The site addressed here, on a phosphotyrosine protein phosphatase from Flavobacteriia, posed a problem of mixed chemistry. A helix bearing charged and amide side chains ran into a loop with two tyrosines, so a binder had to cover aromatic rings while accommodating polar groups that are costly to take out of water. All structures and effects on binding described here were inferred by computation, and none was observed experimentally.

Target sequence: MMSYNYLFICSANKDRSKTAEDYFSTQYPNLNFESAGTNKVICDQLGTNYITLKKIENAYKIFVMENKHRDAIQKTFGYQHYNKIIVLNIKDVYQYGSKDLIDVLEKNVQIDY

Starting sequence of the 82-residue minibinder: MAKLIAFQDSKGKYFAQLDYEEDGEDNSLVGAITKKQFDKVLKFAAKFGEKNAANDPNAFEADISKKEIEKALKKYGIKLKQ

Predicted structure:
Amino acid sequence: MMSYNYLFICSANKDRSKTAEDYFSTQYPNLNFESAGTNKVICDQLGTNYITLKKIENAYKIFVMENKHRDAIQKTFGYQHYNKIIVLNIKDVYQYGSKDLIDVLEKNVQIDY
Amino acid sequence: MAKLIAFQDSKGKYFAQLDYEEDGEDNSLVGAITKKQFDKVLKFAAKFGEKNAANDPNAFEADISKKEIEKALKKYGIKLKQ
Repeated sequence: MMSYNYLFICSANKDRSKTAEDYFSTQYPNLNFESAGTNKVICDQLGTNYITLKKIENAYKIFVMENKHRDAIQKTFGYQHYNKIIVLNIKDVYQYGSKDLIDVLEKNVQIDY
Repeated sequence: MAKLIAFQDSKGKYFAQLDYEEDGEDNSLVGAITKKQFDKVLKFAAKFGEKNAANDPNAFEADISKKEIEKALKKYGIKLKQ
């Protein structure tokens, strides 16, 4: 019954992390993917998911789009999760679901299947 | 002004981190370090009023110029990466 939880993080949980969640959920239906944002104000404004300790603790791997997202997790929840955070270095220049975004996600995200 | 952080992960490994702003962008460099290097970083940071970071009992931070941090880390043989 054990399945790995993968968590994608950007600032607003609108374009990069939400695209990653939806795309990889489709590609790996037996794995669990979630996404969240690090900016509470924007997430509340958009109705997207803000990061929670539960999501961070439950994640097997946490893919963050930029260094500042890792920084935000560390400032909010401490440094103990550093070993499961992977920085993708995917800049905020893509729209949700765009082919270019999916291409860069595929190139940089490694799923253990 | 920059920020020097010294912390442990959940597996007890030691790290040093340098956070700084350059050309309007935030930068974060991290490197694995030994216990001896961690202790030296803490002793250095204490000179600048170090405190616990993020309510984490195993993480410490201090606001120090980037130049001063880099000089100290080089002295201790610490290399950081993006």

The binder initially presented a β-sheet and its loops to the site. Its Ile5, Phe7, Ala53 and Ala59 lay against target Tyr79, while its Phe7, Phe15 and Val30 met target Tyr82. Binder Asp9 and Ser10 engaged the target's Asn83, with Ser10 also bonding to target Gln80. Each design was built on, and compared with, the best one so far, termed the parent.

The combination of V30A and A59P was predicted to weaken binding greatly. Binder Val30, in the third strand, had touched target Tyr82, and Ala59, in the fourth, target Tyr79; the variant could not be placed reliably. Proline lacks a backbone NH and may have disturbed its strand, while alanine offered less surface than valine.

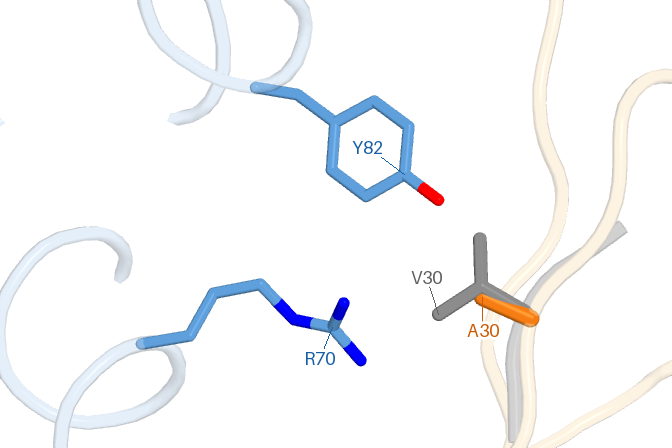
V30A laid onto the parent's pose near target Arg70 and Tyr82, with the old side chain gray, the new one orange and target residues blue. The close-ups each come from a single predicted structure, whose polar contacts are dashed; the text counts only contacts that most of the models share.

K11R with F15I was strongly disfavored by the calculation. Arginine at binder loop position 11 only grazed target Asn83, as lysine had. Ile15, in the second strand, still reached target Tyr82, but binder Asp56 lost contact with target Gly78. A branched side chain may have matched the tyrosine less well than a flat ring.

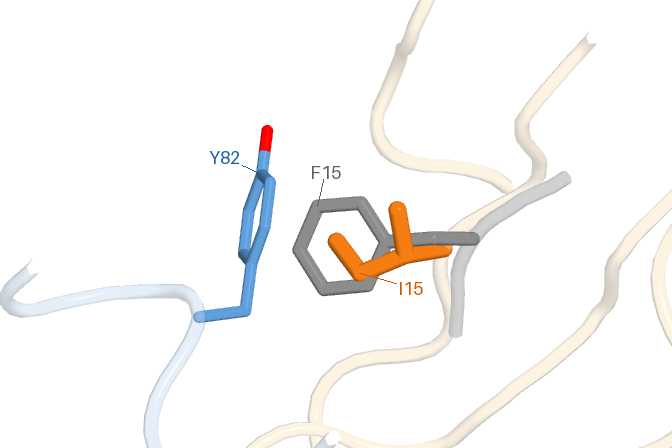
F15I beside target Tyr82.

A design carrying F7W and K11L was far inferior by the score and had no dependable binding mode. From the first strand, binder Phe7 had contacted both target tyrosines, where the larger indole may not have fitted. Binder Lys11 had been peripheral, although its substitution could not be excluded as a cause.

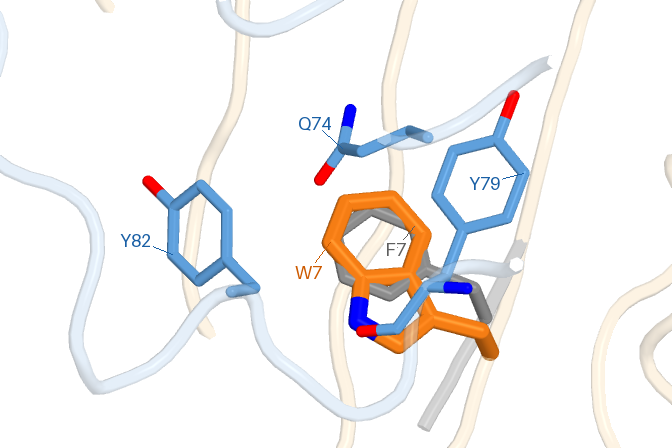
F7W with target Gln74, Tyr79 and Tyr82.

Together, S10N and F15Y were predicted to strengthen binding, and this design became the parent. Binder Asn10 kept serine's loop hydrogen bonds to the backbone of target Gln80 and to target Asn83, and Tyr15 stayed against target Tyr82. Neighboring binder Asp9 gained a hydrogen bond to Asn83. The pair may have improved the polar fit while preserving ring contact, but neither substitution could be credited alone.

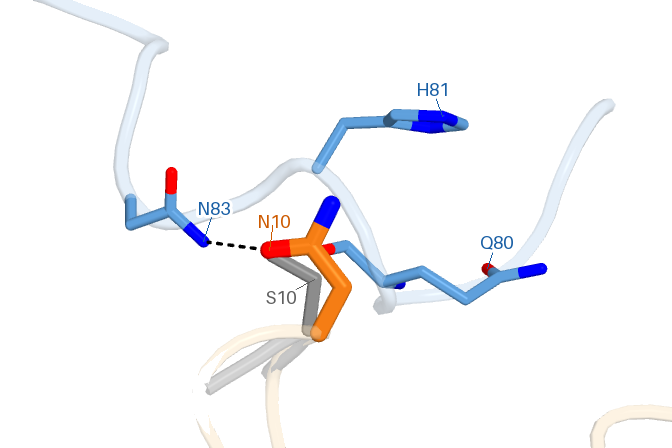
S10N with target Gln80, His81 and Asn83.

Q8N and Q82T were predicted to diminish binding sharply. Binder Gln8, in the first strand, had brushed target Tyr79 and Gln80, whereas the shorter asparagine made no lasting contact. The binder's terminal residue 82 remained at the fringe of target Asn67. Binder Asn10, however, lost its backbone bonds and packing with Gln80, suggesting that a nearby change had shifted its loop.

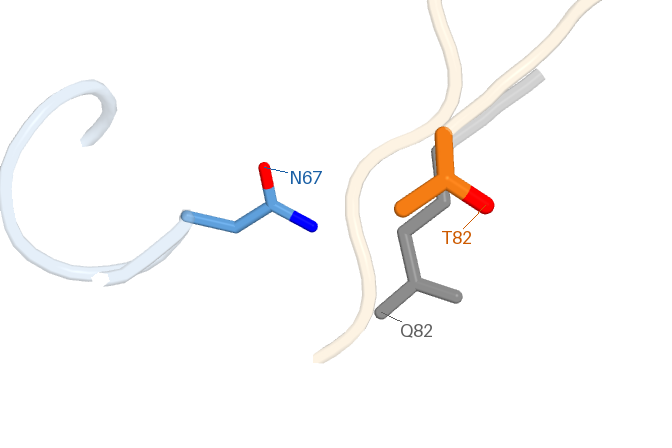
Q82T in the binder, near target Asn67.

The calculation heavily disfavored D9E with A59G, and gave no reliable arrangement of the complex. Binder Asp9 had packed and hydrogen-bonded with target Asn83, a geometry that the longer glutamate might not have reproduced. Glycine removed the methyl group that binder Ala59 had placed on target Tyr79, and may also have loosened the strand.

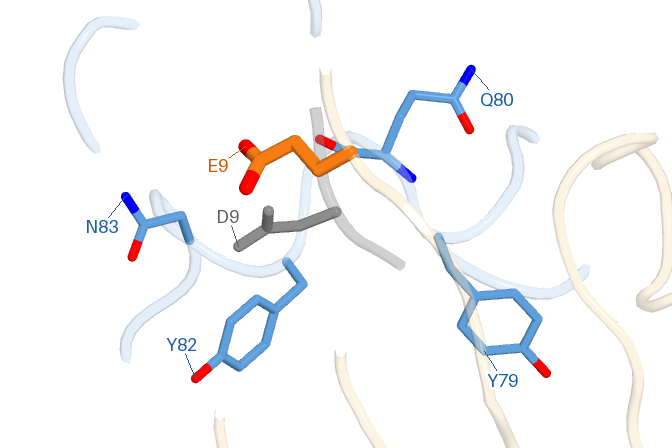
D9E with target Tyr79, Gln80, Tyr82 and Asn83.

F7V plus S28H was predicted to be very harmful, leaving the binder's position uncertain. Valine was probably too short to span both target tyrosines as binder Phe7 had. In the third strand, a bulky imidazole replaced the small Ser28 hydroxyl that hydrogen-bonded to target Asp71 in the parent. Either change could have been responsible.

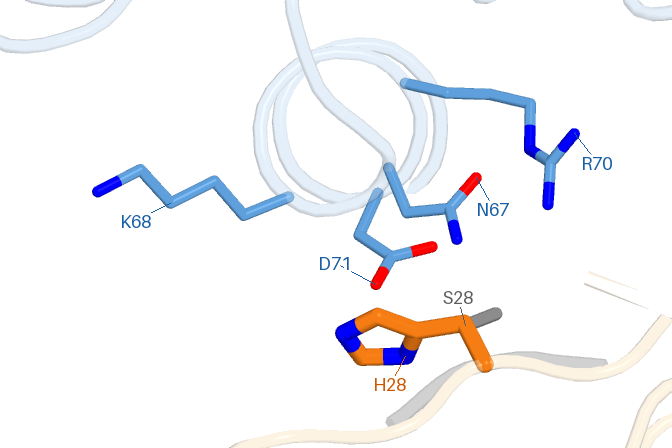
S28H laid onto the parent's pose near target Asn67, Lys68, Arg70 and Asp71.

The design with F7Y and Q82E was inferior by the score. Binder Tyr7 retained contact with target Tyr79 and Tyr82, and binder Glu82 stayed marginal to target Asn67. The contacts did not explain the decline, though partly burying the added hydroxyl was one possible cost.

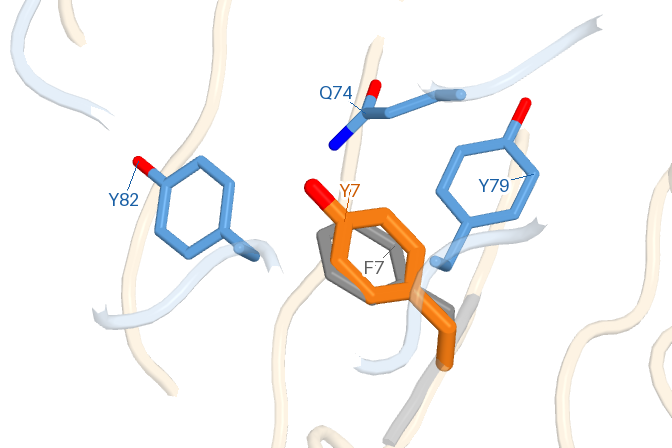
F7Y with target Gln74, Tyr79 and Tyr82.

When F7Y was paired with Y15G, binding was predicted to weaken severely. No trustworthy pose emerged, although binder Tyr7 had allowed one in the preceding design. This pointed to the glycine, which removed the ring that binder Tyr15 had laid against target Tyr82 and is also a poor strand former.

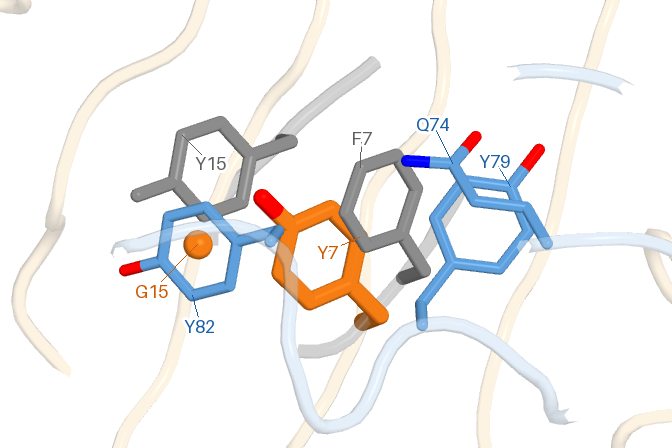
F7Y and Y15G with target Gln74, Tyr79 and Tyr82.

F7P and K11P together were strongly disfavored by the calculation. In the parent, binder Phe7 rested on both target tyrosines and Lys11 on target Asn83, but the variant had no well-defined placement. Besides removing those side chains, the prolines may have distorted the first strand and the following loop.

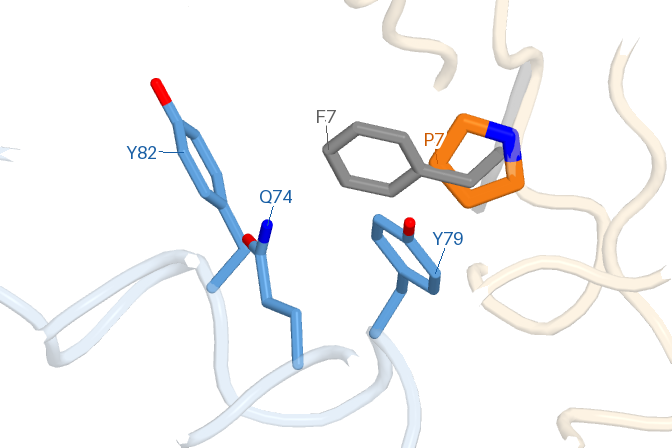
F7P laid onto the parent's pose near target Gln74, Tyr79 and Tyr82.

S28V with A54Q was predicted to diminish binding substantially. Binder Val28 could not donate serine's hydrogen bond to target Asp71 and only skimmed that residue and target Arg70. In a binder loop, Gln54 failed to keep alanine's contact with target Lys75. Both positions thus lost their hold on the target helix.

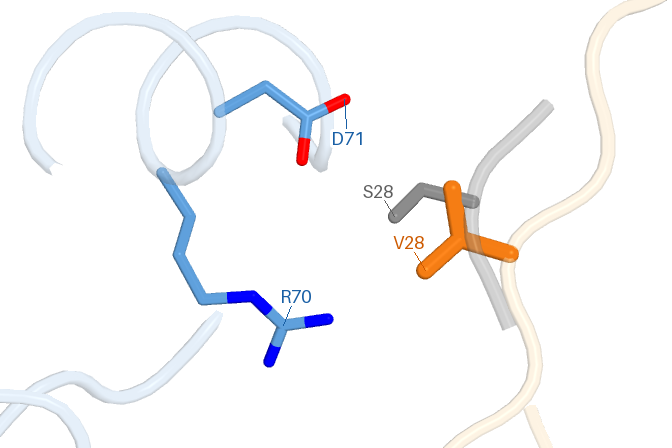
S28V with target Arg70 and Asp71.

Reverting with N10S while introducing V30A was predicted to be harmful. Binder Ser10 held the backbone of target Gln80 but lacked the bond to target Asn83, which serine had managed in the starting design. Binder Ala30 still touched target Tyr82. Since this complex remained defined, A59P seemed the likelier cause of the earlier lost pose, although the parents differed.

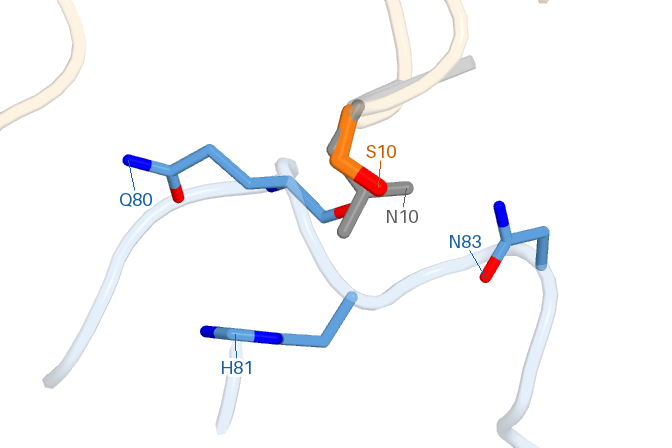
N10S with target Gln80, His81 and Asn83.

Y15M combined with A54I proved far inferior by the score. Binder Met15 reached target Tyr82 without offering a ring, and Ile54 lost alanine's contact with target Lys75. Adjacent binder Asn55 gained packing on target Thr76 and hydrogen bonds to the backbone of Lys75 and Thr76, while binder Asn10 lost a bond to the backbone of target Gln80. The new contacts evidently did not compensate.

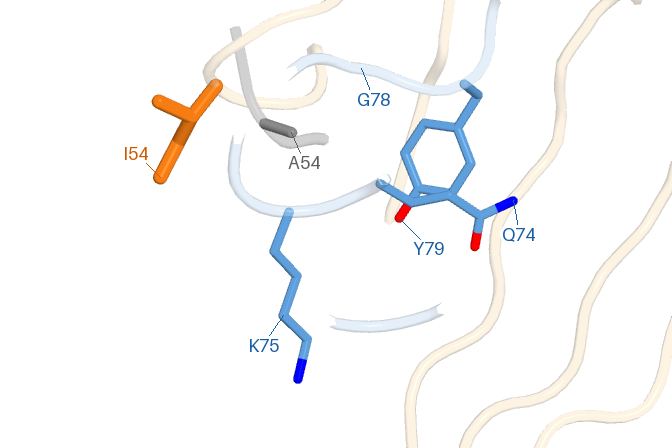
A54I with target Gln74, Lys75, Gly78 and Tyr79.

The pair K11M and V30S was predicted to be harmless, leaving binding about unchanged, and was not carried forward. Binder Met11 made less contact with target Asn83 than lysine had, and binder Asn10 lost a bond to the backbone of target Gln80. Binder Ser30 kept valine's packing on target Tyr82 and added a hydrogen bond to it, which may have offset those losses.

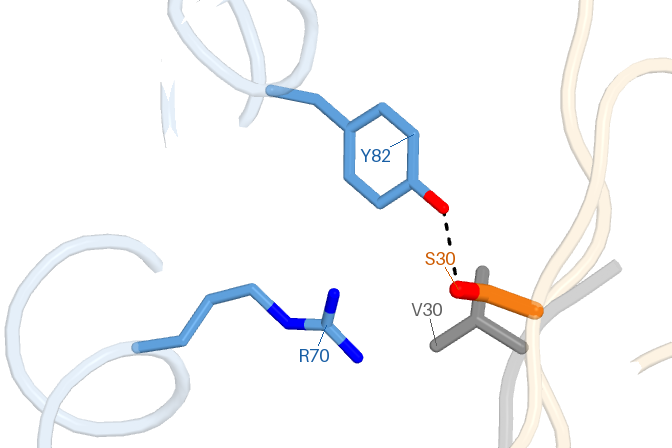
V30S with target Arg70 and Tyr82.

D9M and D56L were predicted to weaken binding drastically, and no credible pose was found. Binder Asp9 had hydrogen-bonded to target Asn83, while loop residue Asp56 had lain against target Gly78 and bonded to the backbone of target Tyr79. Hydrophobic replacements could supply no side-chain hydrogen bonds, which plausibly left polar groups unpaired.

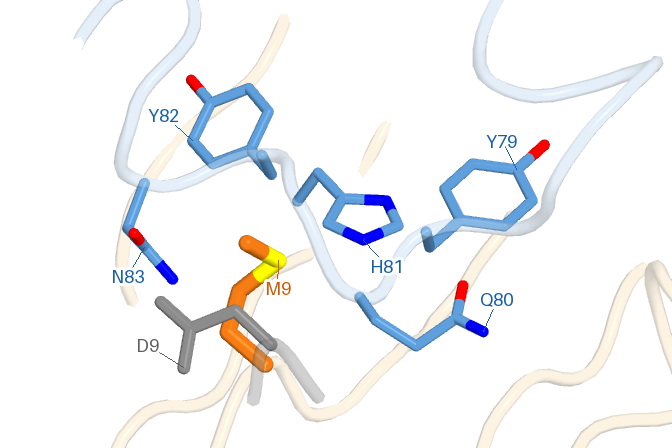
D9M laid onto the parent's pose near target Tyr79, Gln80, His81, Tyr82 and Asn83.

The calculation disfavored F7W with Y15I by a wide margin, and the binding geometry was unresolved. Both binder rings that had met target Tyr82 were altered, one enlarged and the other made aliphatic. Ile15 had permitted a pose earlier whereas Trp7 had not, casting more suspicion on the tryptophan.

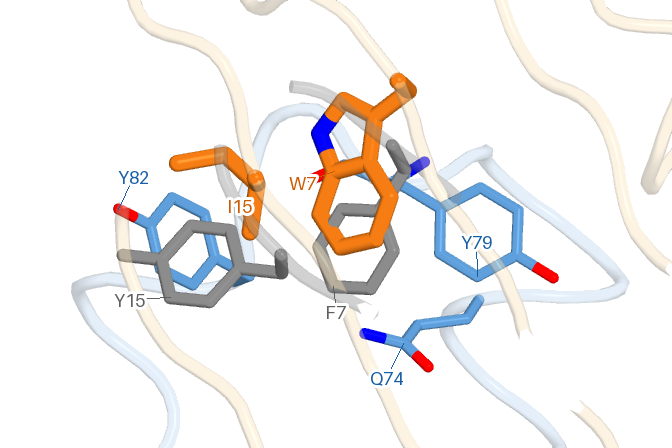
F7W and Y15I with target Gln74, Tyr79 and Tyr82.

Q8K with D19N was predicted to boost binding, and both substitutions passed into the new parent. Binder Lys8, like glutamine, had only glancing contact with target Tyr79 and Gln80. In the second strand, binder Asp19 had sat near the like-charged target Asp71, which neutral Asn19 approached only lightly. Relief of that repulsion was the simplest explanation, though it was not isolated.

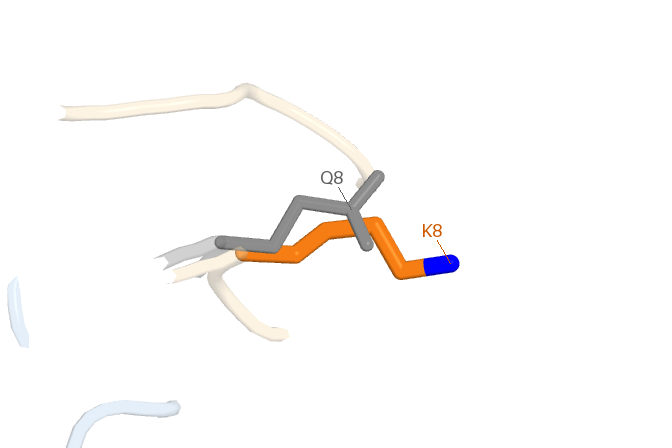
Q8K, with no target residue close enough to be drawn.

N10K with Q17M was predicted to diminish binding greatly. Binder Lys10 still touched target Gln80 but lost the backbone pairing with it and the bond to target Asn83, on which binder Asp9 no longer packed. In the second strand, Met17 exchanged glutamine's hydrogen bond to target Gln74 for contact with both target tyrosines, and binder Ser28 switched its bond from target Asp71 to Arg70. The extra nonpolar contact apparently could not replace the polar network.

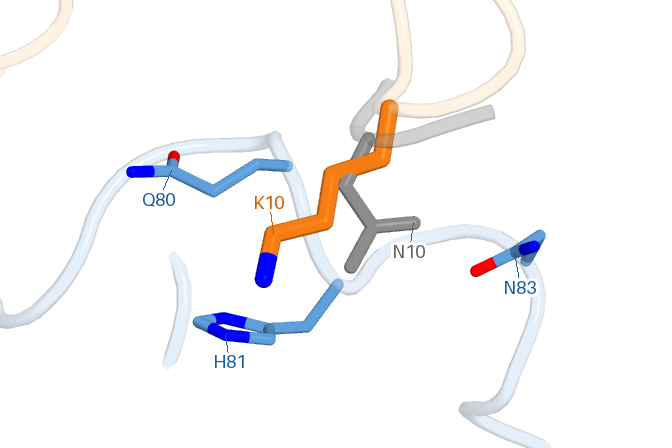
N10K with target Gln80, His81 and Asn83.

The best design overall therefore carried Q8K, S10N, F15Y and D19N. It was far superior to the starting design by the score, and its interface was modelled with confidence.

Final sequence: MAKLIAFKDNKGKYYAQLNYEEDGEDNSLVGAITKKQFDKVLKFAAKFGEKNAANDPNAFEADISKKEIEKALKKYGIKLKQ

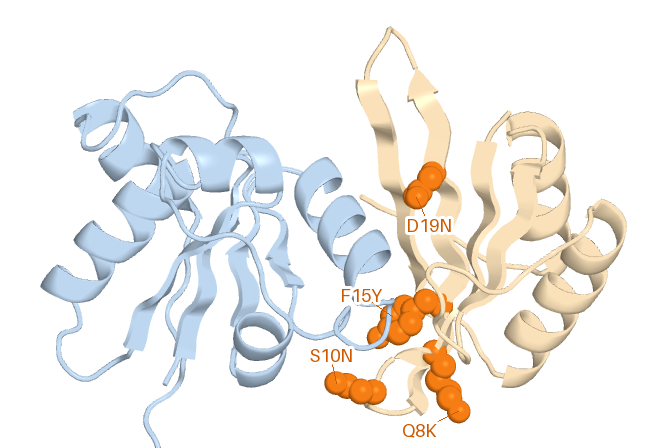
The final complex, with the target pale blue, the binder pale orange and side chains that differ from the start as orange spheres.

Because substitutions came in pairs, preferences at single positions remained inferences. The predictions favored an aromatic center on the binder, with phenylalanine at position 7 spanning target Tyr79 and Tyr82, and a ring, tyrosine in the best design, at 15. Binder Ile5, Ala53 and Ala59 completed the cover of Tyr79, and valine or serine at 30 suited Tyr82. Around this center they favored compact polar side chains: binder Asp9 and Asn10 for target Gln80 and Asn83, Gln17 for Gln74, Ser28 for Asp71, and Asp56 for the Tyr79 backbone. Small Ala54 suited target Lys75, and neutral Asn19 with Lys8 was preferred to an acid near target Asp71. The predictions argued against replacing Phe7, removing the ring at 15, enlarging residue 28 or 54, putting proline or glycine into the contacting strands, and trading these hydrogen bonds for hydrophobic bulk.